# Single mutations in a minibinder against a Bacteroidota thioredoxin family protein

A cysteine just ahead of a helix, the first of the Cys-X-X-Cys pair characteristic of thioredoxins, marks the site studied here. The target was a thioredoxin family protein from Bacteroidota, possibly one domain of it, and the binder was an 84-residue helical miniprotein. All structures and changes in binding described below were computed, and none was measured.

Target sequence: MTPETLSELKNNEPAVMLYFHNDVCGVCKVLWPKVEALMRERFPLIKVVRVDANESRELAGQIQMMSIPGLLLYMDGHEYYRGNGMVSMSQMEEQIARPYHLMFDQA

Starting binder sequence: PNYSPEEVEEALDRMREIFAEMAEKYGLDDEDRAKIDRILDILRNYPDLLIEVLGNLIQASQAPNREEAVEYIELFLEAAEAQQ

Predicted complex (target, then binder):
């Protein structure tokens, strides 16, 4: 993923989450199923995109993604959530829930 | 690449320090402390994952509450057990 591809993605999607990983990250392997399940079950209108950090070094440098696993949530092109390294599912859910419901729910 | 026994032991010592601080800060119980001991026991034999977990551990030690700190410990244990 390049900075240009991210810019297009942010402009074309109301909400997008990036999940930064690589092939040798043991923590990424155990965290991904939990992130996927949470996003699918609680936040299905957020597009989730897996990003290989080794293939996306320019982007990672530009957005200051310092470690993997890494998470970035953009809503209306603005960053609303960032997780660097290990992340708590309960903290992530709490931080995403309010902006998600404001964007997608009328009640 | 291979890590020397000295490098592995230094990383384990640093992890023990951080986990000890977490245990006191969050009031971790005997069950949580047993999970920590098991993480250290496993990671001694998996230096690449040991370094990976150590890099994440400072952030885990700054969890806002005990519940989230325990979530991190359980994730580290799951990652360690997946190596076996």
């Amino acid at each position: 993923m390049t900075p240009e591809t991210l810019s297009e993605l942010k402009n074309n999607e109301p909400a997008v989450m990036l999940y930064f990983h690589n092939d040798v990250c043991g923590v990424c392997k155990v965290l991904w199923p939990k992130v996927e399940a949470l996003m699918r079950e609680r936040f299905p209108l957020i597009k989730v995109v897996r990003v290989d950090a080794n293939e996306s070094r320019e982007l990672a440098g530009q957005i200051q993604m310092m470690s993997i696993p890494g998470l970035l949530l953009y809503m209306d092109g603005h960053e609303y959530y960032r997780g660097n390294g290990m992340v708590s599912m309960s903290q992530m859910e709490e931080q995403i829930a309010r902006p998600y419901h404001l964007m997608f729910d009328q009640a | 690449p291979n890590y020397s026994p000295e490098e592995v032991e230094e990383a384990l010592d640093r992890m023990r320090e951080i986990f000890a601080e977490m245990a006191e800060k969050y009031g971790l119980d005997d069950e949580d402390r047993a999970k920590i001991d098991r993480i250290l026991d496993i990671l001694r034999n998996y230096p690449d994952l040991l370094i990976e977990v150590l890099g994440n551990l400072i952030q885990a030690s700054q969890a806002p509450n005990r519940e989230e700190a325990v979530e991190y410990i359980e994730l580290f244990l799951e990652a360690a057990e997946a190596q076996q």

The binder engaged the target through its third and fourth helices. These covered the target's Cys25 and the helix running from Gly26 to Lys34, together with a neighbouring stretch from Asn84 to Gln91. Each variant added one binder mutation to the best design so far and was compared with that design.

## Variant 1: p.Gln59Phe

Under p.Gln59Phe, predicted affinity for the target held steady. Gln59, in the binder's third helix, had hydrogen-bonded to the backbone of target Asn84, whereas the phenylalanine rested against target Gly85. The new packing may have offset the lost bond. The mutation was not kept.

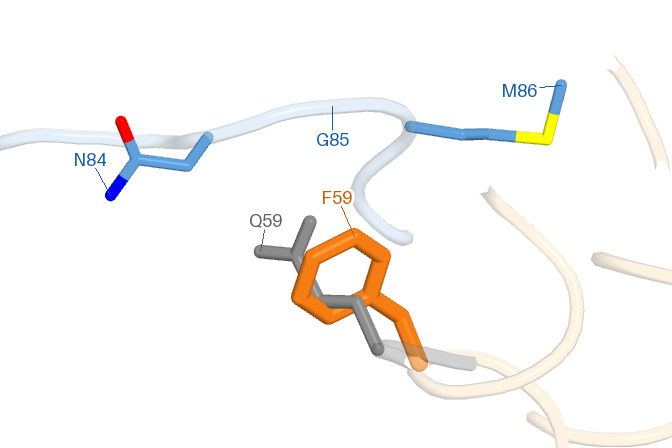
The p.Gln59Phe mutation beside target Asn84, Gly85 and Met86, with the old side chain in gray, the new one in orange and target residues in blue. Dashes in these pictures mark polar contacts in a single prediction; the text counts only contacts that most of the models share.

## Variant 2: p.Glu71Leu

When p.Glu71Leu was tried, modelled binding dropped sharply. Glu71, in the binder's fourth helix, had formed hydrogen bonds with target Ser88 and Ser90. A leucine side chain cannot accept such bonds, which may explain why the variant could not be placed reliably on the target. Glutamate was retained.

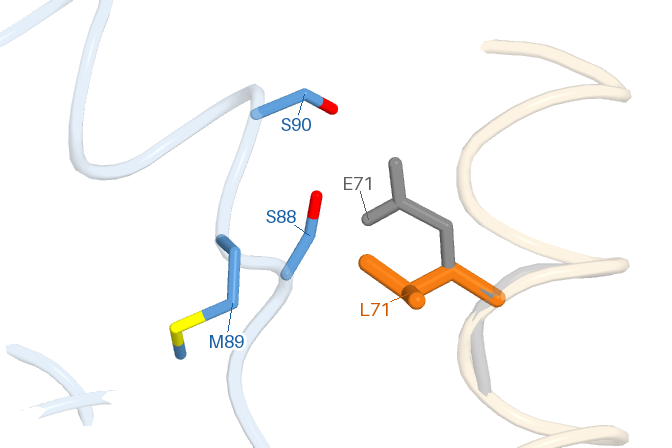
The p.Glu71Leu variant, superimposed on the earlier design's pose, near target Ser88, Met89 and Ser90.

## Variant 3: p.Glu71Arg

With p.Glu71Arg included, the binder was predicted to fall far short of the best design so far. The binding mode was again uncertain, and the mutation was discarded. Arginine is polar, but it is longer than glutamate, positively charged and a hydrogen-bond donor. The target's serines therefore appeared to need an acceptor.

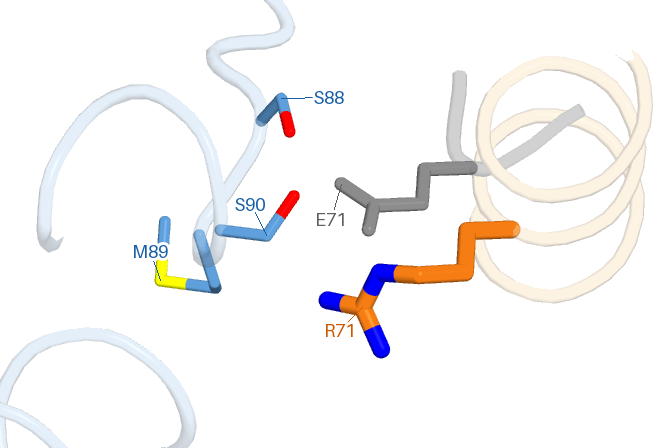
The p.Glu71Arg mutation near target Ser88, Met89 and Ser90.

## Variant 4: p.Glu78Gly

Under p.Glu78Gly, predicted affinity fell steeply. Glu78, further along the binder's fourth helix, had lain against target Val30 and formed a salt bridge with target Lys34. Glycine offers neither interaction and tends to destabilize helices, so any of these effects could have contributed. No dependable arrangement of the complex emerged, and Glu78 stayed.

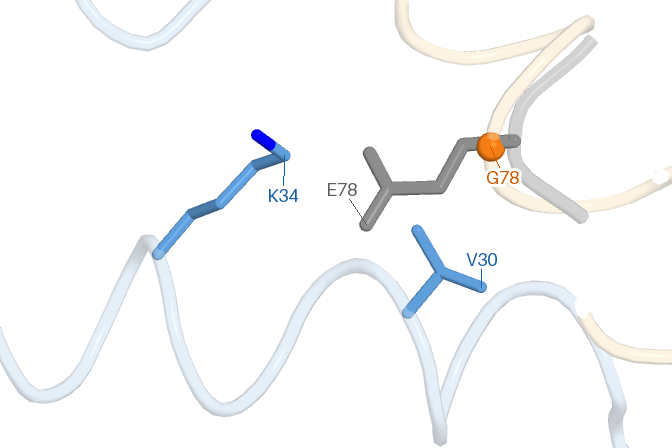
The p.Glu78Gly mutation opposite target Val30 and Lys34.

## Variant 5: p.Tyr72Gln

When p.Tyr72Gln was tried, modelled binding rose markedly. Tyr72, in the binder's fourth helix, had leaned on target Met86 and Val87. Glutamine preserved the Met86 contact and added a hydrogen bond to the Val87 backbone, suggesting that this loop rewarded a polar partner for its main chain.

Nearby, binder Gln59 exchanged its bond to target Asn84 for contact with Gly85, while binder Glu71 and Leu75 settled against target Ser88 and Val27, respectively. Binder Asn56 lost its hold on target Met86. This variant became the best design so far.

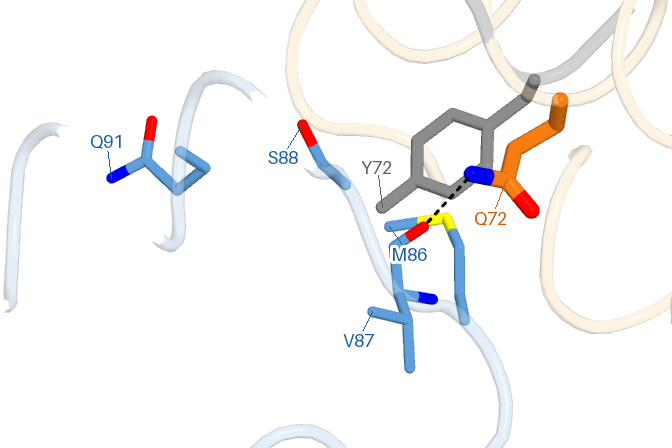
The p.Tyr72Gln mutation among target Met86, Val87, Ser88 and Gln91.

## Variant 6: p.Glu78Gly in the Gln72 background

With p.Glu78Gly included, the binder was expected to bind far more weakly than the best design so far. The glutamate had still been touching target Val30 and pairing with Lys34, and without it the pose was once more unreliable. Gln72 apparently could not compensate, and the mutation was rejected.

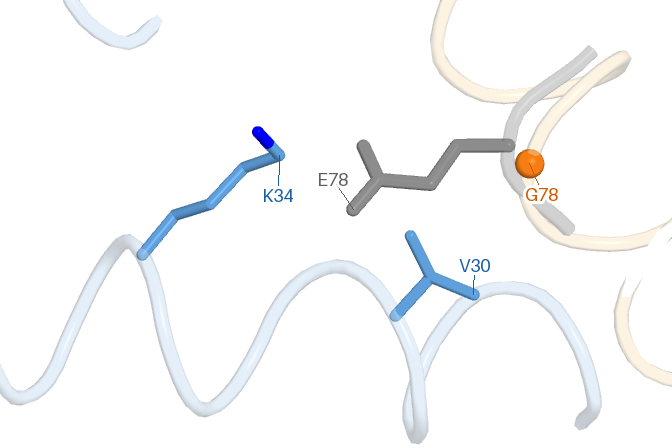
The p.Glu78Gly mutation in the Gln72 background, with target Val30 and Lys34.

## Variant 7: p.Ala79Leu

Under p.Ala79Leu, predicted affinity went down substantially. Ala79, late in the binder's fourth helix, had by then come to sit against target Val27. The variant gave no trustworthy pose, so a clash could only be inferred, but a space suited to a methyl group may have been too tight for leucine. Alanine was retained.

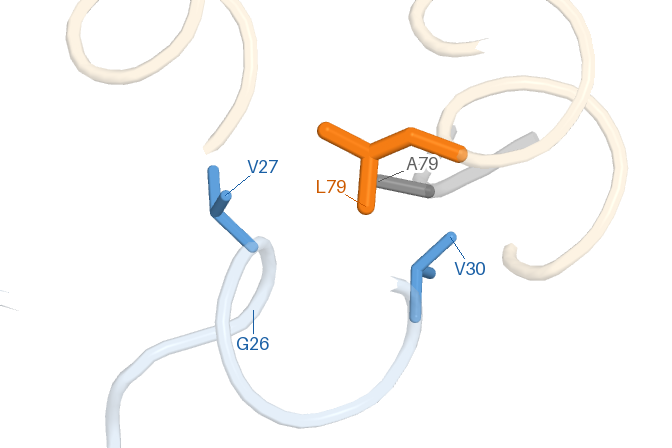
The p.Ala79Leu mutation facing target Gly26, Val27 and Val30.

## Variant 8: p.Glu6Gln

When p.Glu6Gln was tried, modelled binding stayed level. Position 6 lay in the binder's first helix, where neither residue made lasting contact with the target. Removing a charge away from the interface seemed to matter little, and the mutation was not kept.

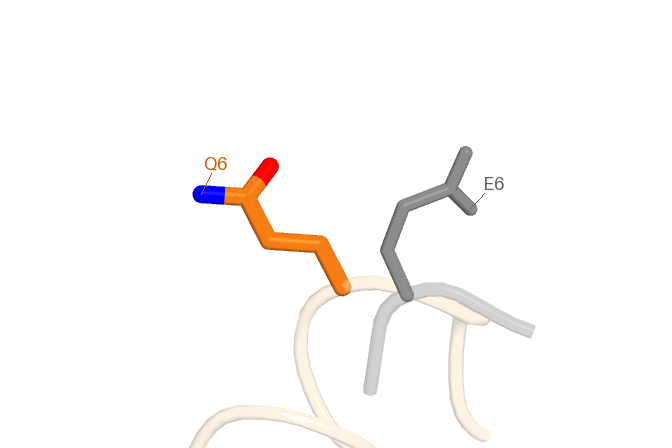
The p.Glu6Gln mutation, with no target residue close enough to be drawn.

## Variant 9: p.Asn45Asp

With p.Asn45Asp included, the binder was predicted to track the best design so far closely. Neither asparagine nor aspartate engaged the target consistently from this position in the binder's second helix, so the added charge presumably had no partner there. Asn45 stayed.

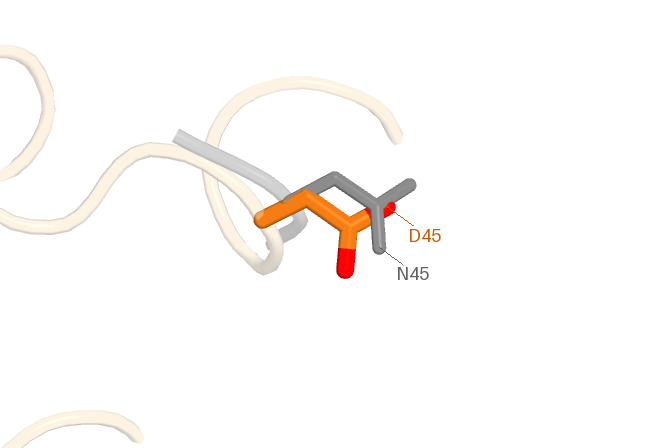
The p.Asn45Asp mutation, with no target residue near enough to appear.

## Variant 10: p.Glu68Ile

Under p.Glu68Ile, predicted affinity went up. Glu68, early in the binder's fourth helix, had contacted target Ser88 and Gln91 without hydrogen-bonding to them, and isoleucine touched the same residues. A nonpolar side chain plausibly covered this surface without the cost of partly burying an unpaired charge.

In addition, binder Asn56 gained hydrogen bonds to the backbone at the target's own Ile68 and Gly85, and binder Glu71 gained one to the backbone of target Ser90. Binder Leu75 drew away from target Val30. The mutation joined p.Tyr72Gln in the best design so far.

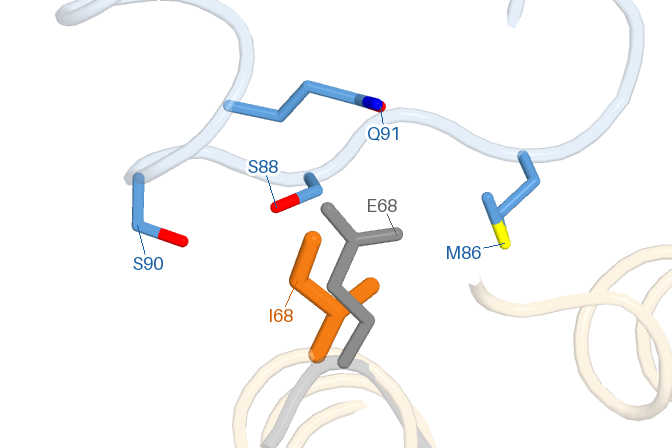
The binder mutation p.Glu68Ile beside target Met86, Ser88, Ser90 and Gln91.

## Variant 11: p.Leu75Met

When p.Leu75Met was tried, modelled binding dropped. Leu75, in the binder's fourth helix, had nestled against target Val27 and Leu31, whereas methionine reached toward target Lys34 and Met86. The branched leucine probably fitted the hydrophobic patch better than a longer, flexible chain did. Among other shifts, binder Asn56 moved its backbone bonding to target Met86, and binder Gln59 left target Gly85. Leucine was retained.

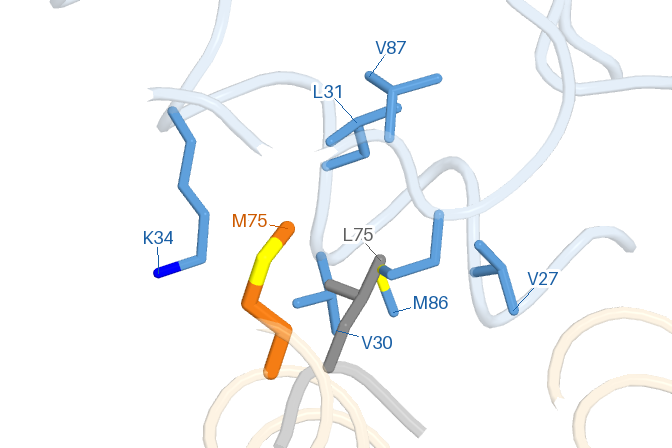
The p.Leu75Met mutation surrounded by target Val27, Val30, Leu31, Lys34, Met86 and Val87.

## Variant 12: p.Gln59Phe in the Ile68 and Gln72 background

With p.Gln59Phe included, the binder was expected to perform much like the best design so far. The glutamine had been touching target Gly85, and the ring extended that contact to target Ser67 and Asn84. The broader contact brought no clear predicted benefit, suggesting a permissive position, and the mutation was set aside.

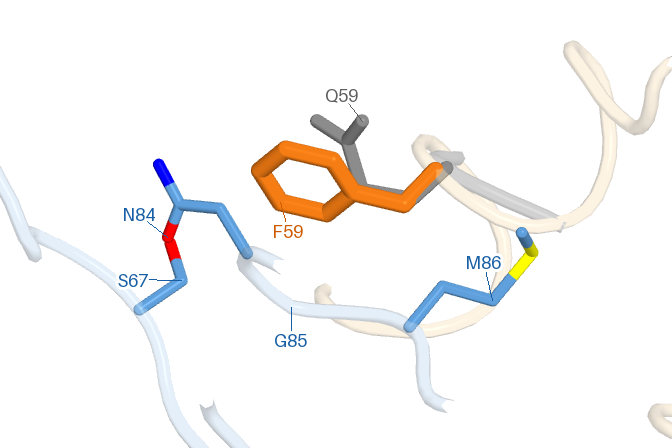
The p.Gln59Phe mutation near target Ser67, Asn84, Gly85 and Met86.

## Variant 13: p.Ala60Lys

Under p.Ala60Lys, predicted affinity declined. Ala60, in the binder's third helix, had only grazed target Met86, and lysine found no persistent partner. Binder Asn56 lost its bonds to target Ile68 and Gly85, while binder Glu52 gained contact with target Val27. The contacts at position 60 itself did not explain the decline. The mutation was discarded.

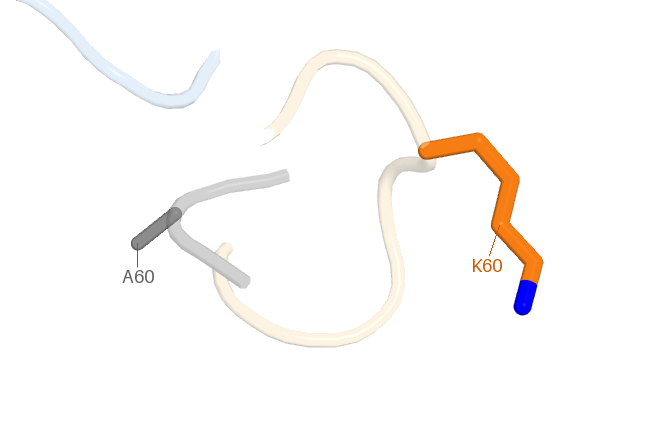
The p.Ala60Lys mutation, with the old binder superimposed on the new pose and no target residue close enough to be drawn.

## Variant 14: p.Glu71Ala

When p.Glu71Ala was tried, modelled binding fell sharply. Binder Glu71 had been hydrogen-bonded to target Ser88 and Ser90 and to the backbone of Met89 and Ser90, whereas alanine merely touched Ser88. Binder Glu67 picked up a bond to Ser88, but binder Asn56 and Gln59 lost their contacts around target Gly85.

Small, hydrophobic and positive replacements had thus all fared badly. The carboxylate probably suited this spot because it capped the start of a target helix, where backbone NH groups are left exposed. Glu71 stayed.

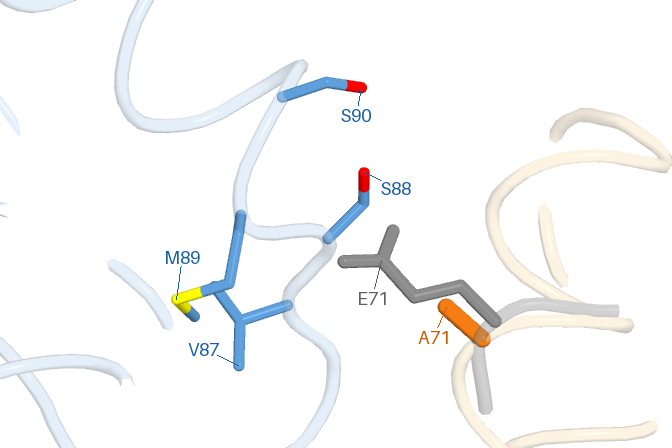
The p.Glu71Ala mutation beside target Val87, Ser88, Met89 and Ser90.

## Variant 15: p.Glu6Gln in the Ile68 and Gln72 background

With p.Glu6Gln included, the binder was predicted to match the best design so far. Position 6 again made no sustained contact with the target. Binder Leu75 regained contact with target Val30, to no evident effect, and the mutation was not adopted.

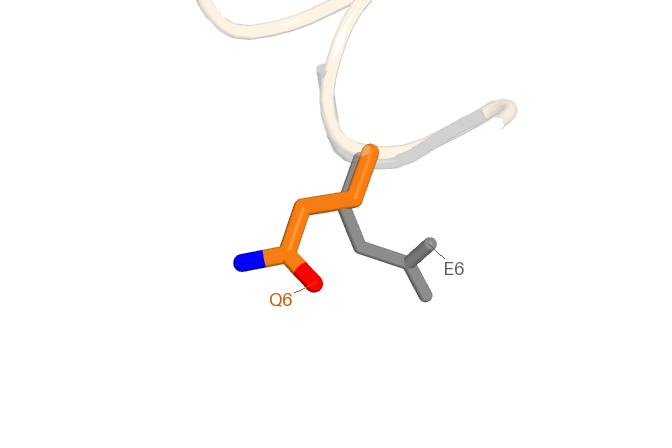
The p.Glu6Gln mutation in the Ile68 and Gln72 background, with no target residue in range.

## Variant 16: p.Gln72Trp

Under p.Gln72Trp, predicted affinity held steady. Like binder Gln72, tryptophan touched target Met86 and hydrogen-bonded to the Val87 backbone, presumably through its indole NH. It also lay against Val87 and Ser88. A large ring was therefore acceptable here, perhaps because the bond survived. Binder Asn56 lost its bonds to target Ile68 and Gly85 in this variant too, so they did not seem indispensable. Glutamine was retained.

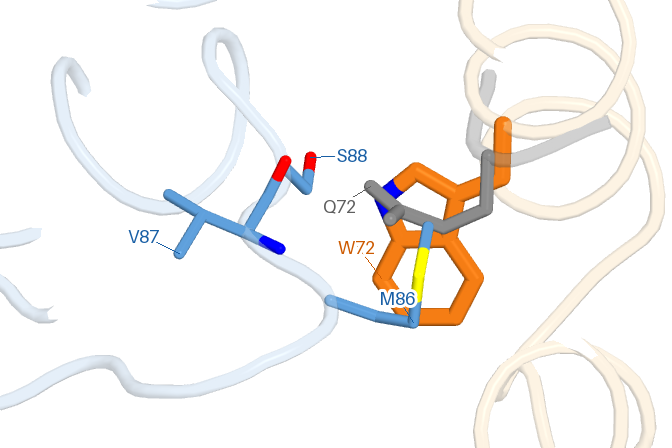
The p.Gln72Trp mutation along target Met86, Val87 and Ser88.

## Variant 17: p.Glu52Leu

When p.Glu52Leu was tried, modelled binding dropped steeply. Glu52, in the binder's third helix, had rested against target Cys25 and hydrogen-bonded to the backbone of Gly26 and Val27. Leucine touched Cys25 and Val27 but formed no such bonds. The glutamate probably capped the cysteine-bearing helix, a role that hydrophobic packing could not fill. The mutation was rejected.

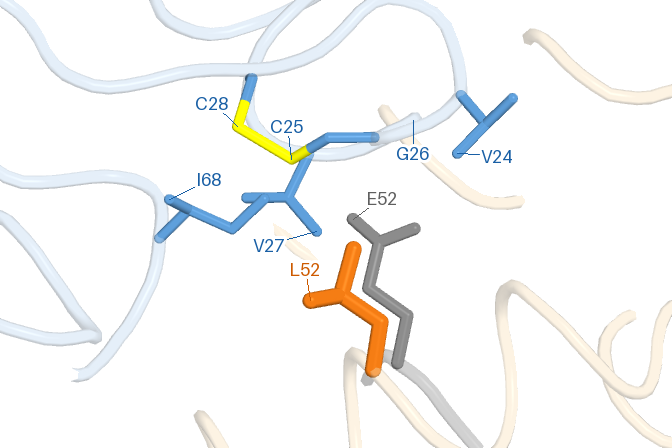
The p.Glu52Leu mutation near target Val24, Cys25, Gly26, Val27, Cys28 and Ile68.

## Variant 18: p.Gln72Leu

With p.Gln72Leu included, the binder was expected to bind far more weakly than the best design so far. Leucine kept the contact with target Met86 and reached Ser88, but the hydrogen bond to the Val87 backbone disappeared, and binder Asn56 and Gln59 rearranged. Glutamine and tryptophan had made that bond, while the poorer tyrosine and leucine had not, pointing to it as the likely distinction. Gln72 stayed.

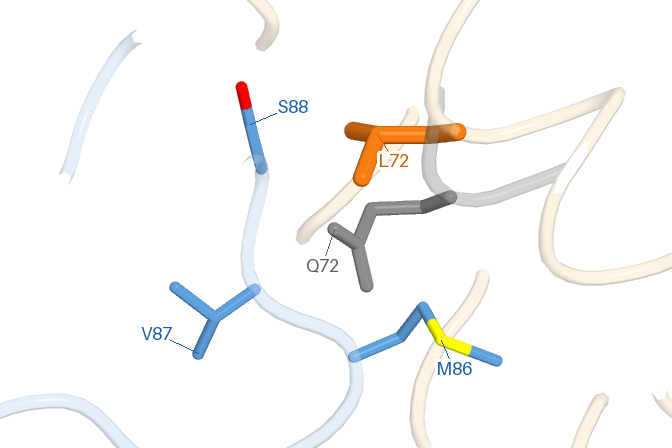
The p.Gln72Leu mutation along target Met86, Val87 and Ser88.

## The final design

The best design overall was variant 10, which carried p.Glu68Ile and p.Tyr72Gln. Its interface was modelled with confidence, and it was predicted to bind far better than the starting design.

Final binder sequence: PNYSPEEVEEALDRMREIFAEMAEKYGLDDEDRAKIDRILDILRNYPDLLIEVLGNLIQASQAPNREIAVEQIELFLEAAEAQQ

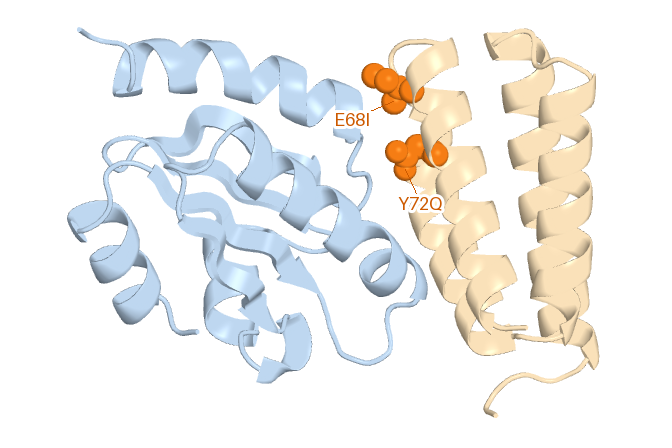
The final complex, with the target in pale blue, the binder in pale orange and the side chains that differ from the start as orange spheres.

## What the target asked of a binder

The predictions favored hydrogen-bond partners for the target's exposed backbone. Binder positions 52 and 71 were best served by glutamates, facing target Gly26 and Val27 and target Ser88 to Ser90, respectively. Binder position 72 called for a side chain able to bond to the backbone of target Val87, either glutamine or tryptophan.

Around these anchors, the models preferred isoleucine at binder position 68 against target Ser88 and Gln91, leucine at 75 against target Val27 and Leu31, a small alanine at 79, and glutamate at 78 beside target Lys34. Binder positions 6, 45 and 59 tolerated the mutations tried.

The predictions argued against lysine at 60, methionine at 75, glycine at 78 and leucine at 79. They argued consistently against giving up the hydrogen bonds at binder positions 52, 71 and 72, even where a hydrophobic replacement still touched the target.